The target is a DUF1450 domain-containing protein from Alicyclobacillus, and the sequence used may represent just one domain of it. Its binding site spans several strands, the adjoining loops and parts of its helices, mixing hydrophobic patches with acidic side chains. All structures and binding outcomes described here came from computation, and none was measured.

Target sequence: MEGLVVIEVCANNRLHGGWLGETERRVPGATVLETDCTNTCGLCQVHAFAYVNGKLVHDPDPARCVEKIEDEARAVLRWLTSGEDEKGAP

The starting design was a helical minibinder of 91 residues: SSEKAKKVFEEAMREYDEFEKKLKKEGGSDEENRQKLMAFAMASMWIIVSAFLEDREERKEKMREFLKNERKYQDDPRKMIEDFFDFLMAS

Structure prediction before any mutation:
């Protein structure tokens, strides 16, 4: 089931411009959404960041931030799809 | 179709309530449980929009538009699902 993990990235973030361009391919089930800047203008100046199903992930280094985002996305997918009864997809 | 999306929405709300009960029984911290419920709600929104729209880019656009205001739901993921469904039906 694709799209179970939503990764939100602010348009003005250091990750803007393609840092997450391969993420949907590397993490099947993740969907990357560019959104307006939401709540952390100071963080935008200092860190790369995104929200993985609402959880903030950040790092000053964009490459490390992408690694953290993809690791978090895999972890969320794992518990959303592990052993628990999921009702059939629509 | 809006009828398919309504059926999926109703199922998602039942599943949310069952998941919340399960989390309370497991005894996790309030913060951990809130984050899991938020993750469940985000996944539910994708499932609902997927029942409404076949095109992936249109689905992403609807998600993006609604989530501009996501922060108002940080303490109420259940309401986020409800308001997302209302948003889809109004568009």
């Amino acid at each position: 089931m694709e799209g179970l993990v939503v990764i939100e990235v602010c348009a003005n973030n250091r990750l803007h411009g393609g840092w997450l361009g391969e993420t949907e391919r590397r993490v099947p089930g993740a969907t990357v959404l560019e959104t307006d800047c939401t709540n952390t203008c100071g963080l935008c100046q200092v860190h790369a960041f995104a929200y993985v199903n609402g959880k903030l992930v950040h790092d000053p280094d964009p490459a490390r931030c992408v690694e953290k985002i993809e690791d978090e996305a895999r972890a969320v997918l794992r518990w959303l799809t592990s052993g628990e009864d999921e009702k059939g997809a629509p | 179709s809006s009828e398919k999306a309504k059926k999926v929405f109703e199922e998602a709300m039942r599943e949310y309530d069952e998941f919340e009960k399960k989390l309370k029984k497991e005894g996790g911290s309030d913060e951990e449980n809130r984050q899991k419920l938020m993750a469940f709600a985000m996944a539910s929104m994708w499932i609902i929009v997927s029942a409404f729209l076949e095109d992936r880019e249109e689905r992403k656009e609807k998600m993006r538009e609604f989530l501009k205001n996501e922060r108002k739901y940080q303490d109420d993921p259940r309401k986020m699902i409800e308001d997302f469904f209302d948003f889809l039906m109004a568009s």

Binder helix 2 lay against target L4, V6, N53 and W79, with F19 of helix 1 also reaching W79. Helix 3 ran along target residues T31 to D36 and met the acidic E2, E8 and E24. Each variant was made from, and compared with, the template, meaning the best design up to that point. All swaps were in the binder.

The first variant combined E15Q, K22I and K68E and was computed to be unfavorable. Binder positions 15 and 22, in helix 1, had no stable contact with the target before or after. In helix 3, K68 had formed a salt bridge with target D36, and glutamate replaced that attraction with two neighboring negative charges. Repulsion was the likeliest cause, although the swaps were not separated.

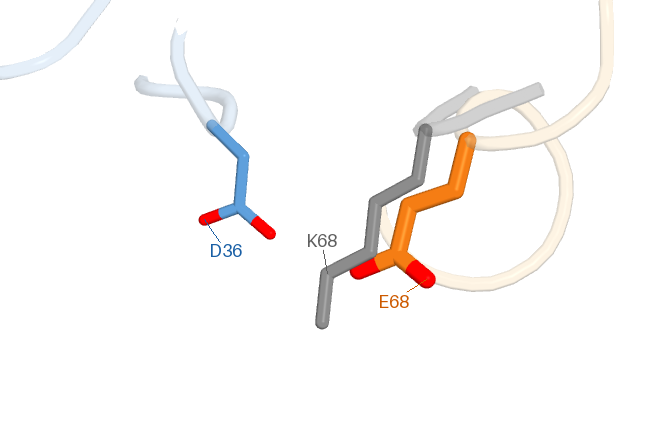
K68E beside target D36, with the old side chain in gray, the new one in orange and target residues in blue. Here and below, any dashes link polar atoms that lie close in one sampled model; some don't hold up in repeat predictions, and the text doesn't count them.

Together, F19Y, K36A and M38Q were predicted to be damaging. Tyrosine at binder position 19 rested on target W79 as phenylalanine had, while glutamine at 38 settled against target G54, which methionine had only grazed. Shortening binder K36 in helix 2 removed most of its contact with W79. A lysine's long hydrocarbon stem can cover an aromatic ring, so losing that cover may have contributed.

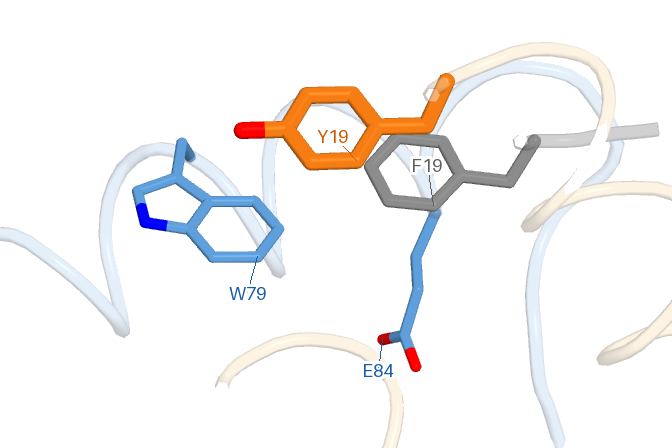
F19Y with target W79 and E84.

I47L, in helix 2, was predicted to be tolerated, with no real change. Both side chains leaned on target L4, which suggested that this hydrophobic contact could accept either branching pattern. The starting design remained the template.

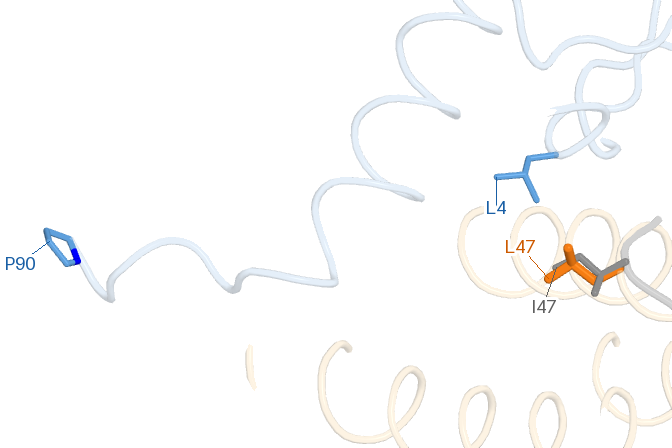
I47L with target L4 and P90.

The combination of Q35E, K68N and E70R was computed to be favorable. Binder E70 in helix 3 had sat close to the like charge of target E8, whereas arginine lay against E8 and formed a salt bridge with it. Asparagine at 68 gave up the salt bridge to target D36, but rested on that residue and hydrogen-bonded to its backbone. Position 35 only brushed target K55 in either form. Turning repulsion into attraction at E8 was a plausible source of the gain, though no swap could be credited alone. All three entered the template.

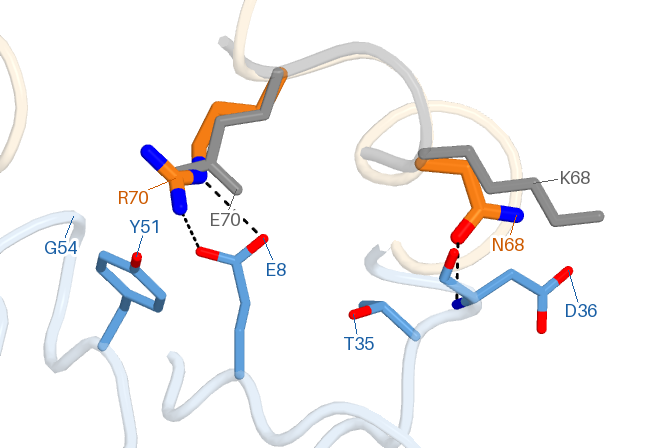
E70R and K68N with target E8, T35, D36, Y51 and G54.

Adding E15M, F19L and N68K was predicted to be tolerated but brought no advantage, so the template stood. In helix 1, methionine at 15 lost the glutamate's faint touch on target K87, and leucine at 19 maintained contact with target W79, although binder A39 no longer reached that ring. The restored lysine at 68 did not recover its earlier salt bridge. It made no lasting contact at all, leaving the target D36 backbone without the asparagine's hydrogen bond.

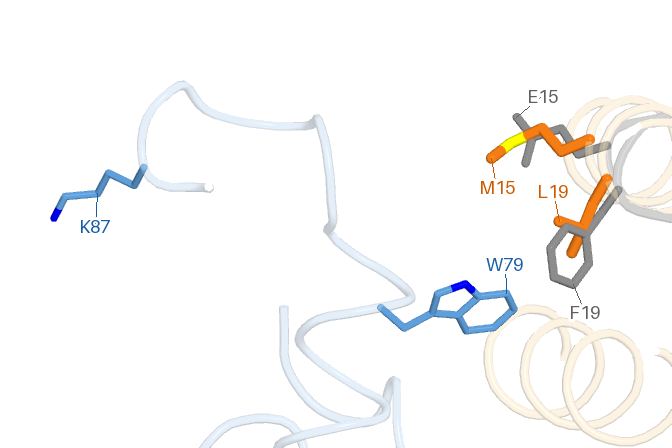
E15M and F19L with target W79 and K87.

A39V with A43E, both in helix 2, was predicted to be severely damaging. Binder A39 had touched target N53 and W79 and used its backbone to hydrogen-bond with N53. Valine contacted target W79 and L80 but lost N53. Binder A43 had nestled against target L4 and L80, and glutamate kept only L4, placing a charge beside a hydrophobic side chain. Farther away, binder I47 lost target L4 and binder R56 lost its salt bridge to target E2. These scattered losses suggested that the larger residues had disturbed how the binder sat.

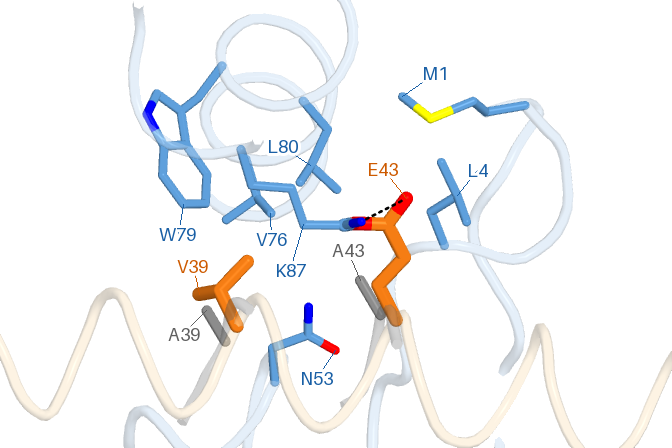
A39V and A43E with target L4, N53, V76, W79 and L80 among the surrounding residues.

The variant carrying K36A, F40A and N68D was computed to be unfavorable. This time alanine at binder position 36 still touched target W79, and trimming F40 removed only a marginal contact with target L80. Aspartate at 68 preserved the hydrogen bond to the target D36 backbone but brought a negative charge next to that acidic residue. This echoed K68E, although removing two large side chains from helix 2 could also have mattered.

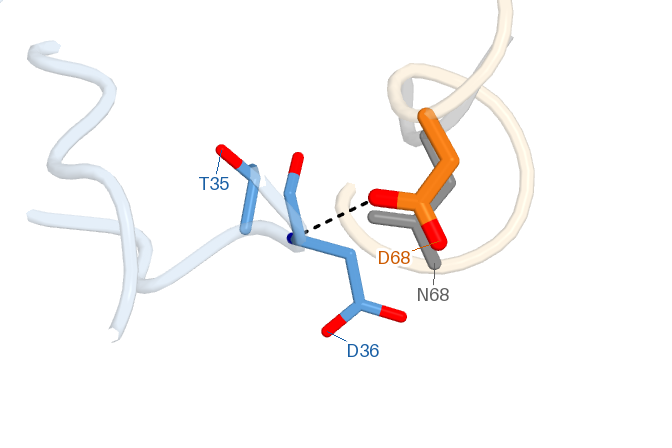
N68D with target T35 and D36.

E15M and F19L, now with N68 left in place, were predicted to be advantageous. Methionine at 15 lay against target G88, where glutamate had only skimmed K87. Leucine at 19 again took over the contact with target W79, and binder A39 again lost it. Their separate contributions remained unknown. However, this variant differed from the earlier E15M, F19L and N68K variant only at position 68, which indicated that asparagine suited that spot better than lysine. Both swaps joined the template.

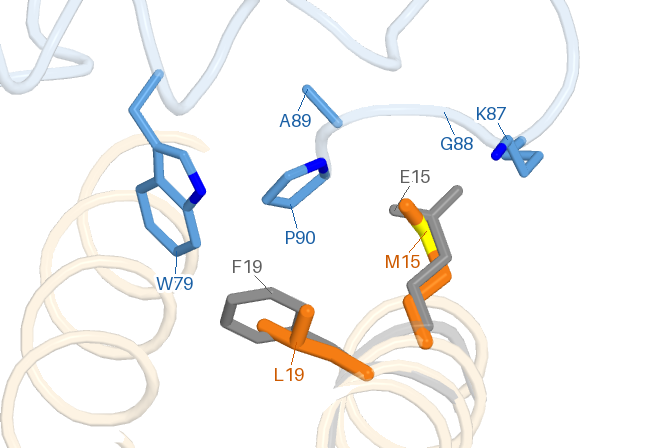
E15M and F19L with target W79, K87, G88, A89 and P90.

Pairing A39D with R59A was computed to be neutral, and neither was kept. Aspartate at binder position 39 hydrogen-bonded to target N53, the partner of the alanine's backbone, and also contacted target V76 and W79. Position 59 in helix 3 had no persistent contact in either form. Binder R56 gained contact with target E2, and binder R70 with target G54, without any net benefit. Position 39 thus appeared able to hold something larger than alanine, at least with a bond to N53 intact.

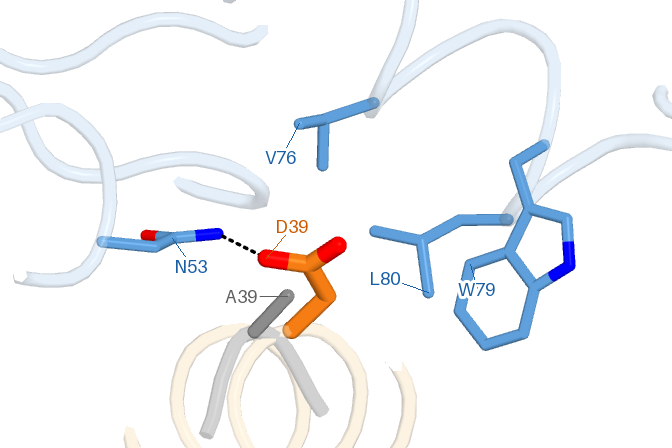
A39D with target N53, V76, W79 and L80.

On its own, A43V was predicted to be highly damaging. Valine kept the alanine's contact with target L4 but lost L80. Binder L19 also came off target W79, I47 came off target L4, and the A39 backbone lost its hydrogen bond to target N53. New contacts from binder A39, R56 and K60 did not compensate. Since valine is hydrophobic, charge could not explain both setbacks involving position 43. More likely, the space between the two target leucines admitted little more than a methyl group.

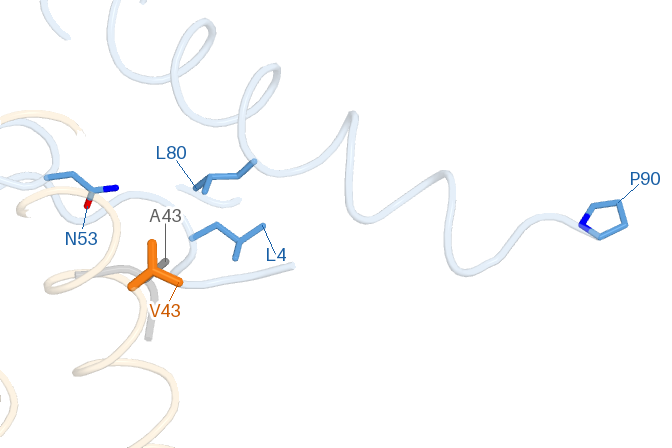
A43V with target L4, N53, L80 and P90.

I47E and R70E were jointly computed to be unfavorable. Binder I47 had rested on target L4 and P90, while glutamate retained only L4, a poor partner for a carboxylate. Binder R70 had lain against target E8 and Y51 and paired with the charge of E8, and reversing it brought back the original repulsion. Either swap could have been costly, and a new contact between binder M63 and target V6 did not offset them.

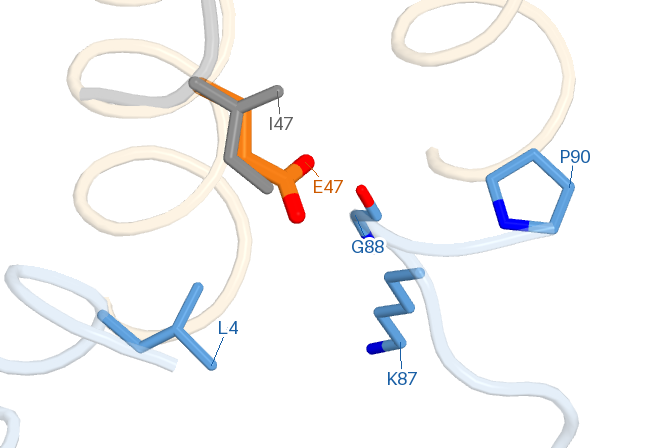
I47E with target L4, K87, G88 and P90.

R71S, in helix 3, was predicted to be tolerated. The arginine had hydrogen-bonded to target T40, and serine made no steady contact. That loop contact apparently added little, perhaps because water can satisfy exposed polar groups about as well.

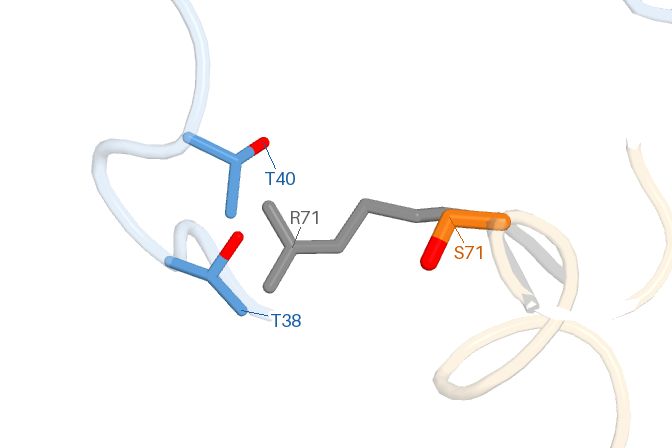
R71S with target T38 and T40.

A hydrophobic replacement at the same position, R71L, was also computed to be neutral. Leucine likewise gave up the bond to target T40 and found no other partner, supporting the view that position 71 was peripheral. The template kept its arginine.

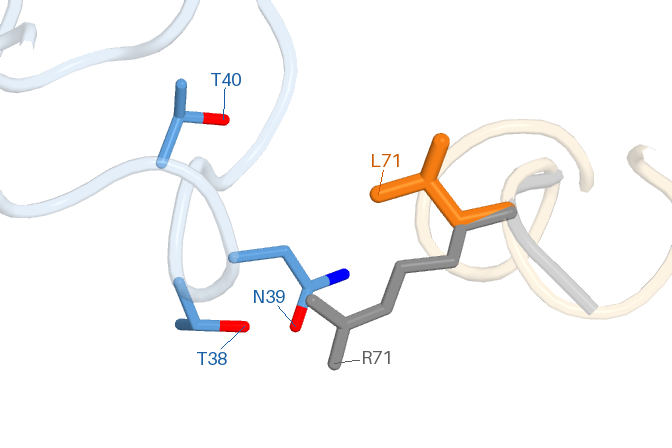
R71L with target T38, N39 and T40.

W46G, in helix 2, was computed to be favorable. The tryptophan had hydrogen-bonded to the backbone of target E2 and pressed against target E2, G3 and T31, whereas glycine scarcely reached G3. The contacts did not explain the gain, and glycine usually weakens a helix. One possibility was that the bulky ring had crowded the target's N-terminal segment. The swap was carried into the template.

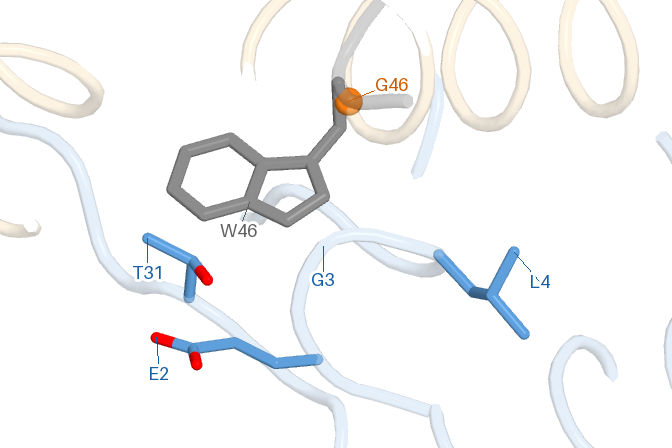
W46G with target E2, G3, L4 and T31.

With D30P, I47L and E82R, the result was predicted to be essentially unchanged. Binder positions 30 in helix 2 and 82 in helix 4 had no regular contact with the target in either form, and leucine at 47 preserved the contact with target L4. None was adopted.

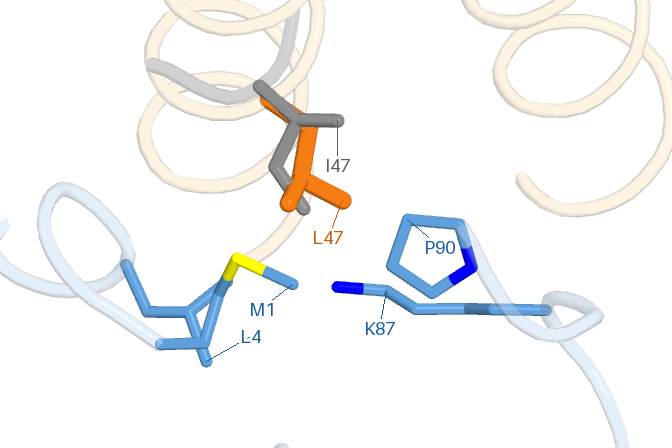
I47L with target M1, L4, K87 and P90.

Tested alone on this template, I47L was again predicted to be tolerated without a gain. Leucine met target L4 just as isoleucine did, so removing the neighboring tryptophan had created no apparent preference between them.

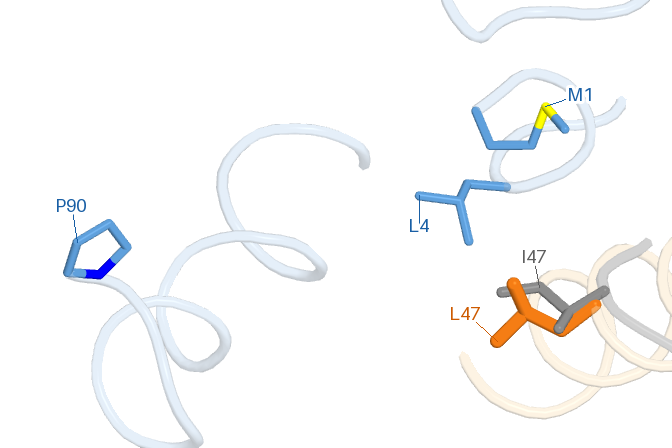
I47L with target M1, L4 and P90.

Y16F was computed to make no appreciable difference. Neither ring at this helix 1 position engaged the target, so the lost hydroxyl had no interface role to give up. The template kept tyrosine.

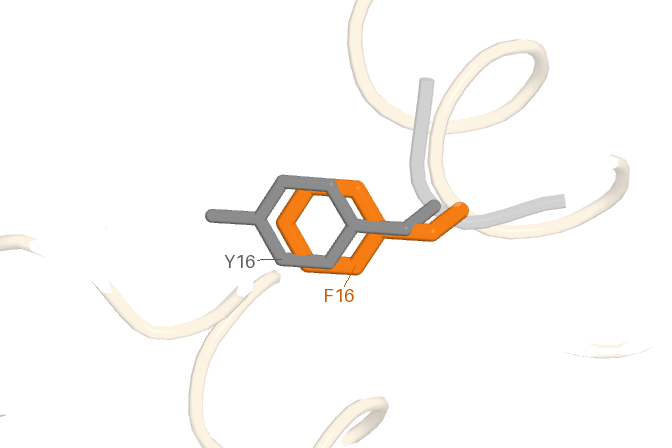
Y16F, with no target residue close enough to be drawn.

I47L combined with R56K was predicted to be tolerated, leaving the template as it was. Leucine once more rested on target L4. In helix 3, binder R56 had formed salt bridges with target E2 and E24, and lysine retained the one to E24. A positive charge near E24 therefore seemed sufficient in this setting.

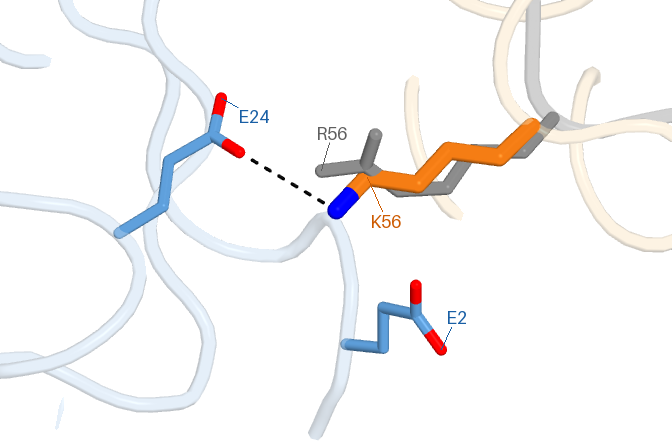
R56K with target E2 and E24.

The best design overall was the template carrying E15M, F19L, Q35E, W46G, K68N and E70R. It was predicted to bind far better than the starting design, with a confidently modelled interface.

Its sequence was: SSEKAKKVFEEAMRMYDELEKKLKKEGGSDEENREKLMAFAMASMGIIVSAFLEDREERKEKMREFLNNRRKYQDDPRKMIEDFFDFLMAS

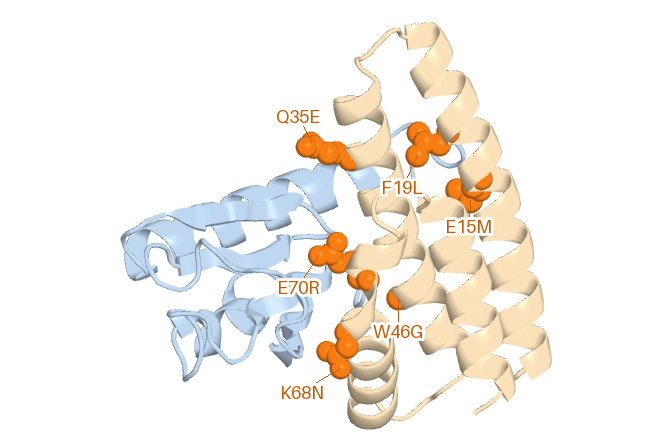
The whole final complex, with the target in pale blue, the binder in pale orange and side chains that differ from the start shown as orange spheres.

The predictions favored a binder whose helix 2 fitted closely against the target's hydrophobic surface. That meant alanine at binder position 43 against target L4 and L80, isoleucine or leucine at 47 on L4, and a hydrogen bond from 39 to target N53. Glycine was preferred to tryptophan at 46. Binder L19 and K36 covered target W79, with L19 favored as a pair with M15. Binder M42, against target V6 and N53, was never varied.

Along helix 3, the predictions favored complementing the acidic surface, with arginine at 70 for target E8, arginine or lysine at 56 for target E24, and neutral asparagine at 68 for the target D36 backbone. Binder K60, R64 and L67 also lined the interface but went untested, while position 71 was permissive. The clearest thing to avoid was extra bulk at 43. Acidic residues at 47, 68 or 70 and alanine at 36 were also associated with weaker predicted binding, though only in variants that combined several swaps.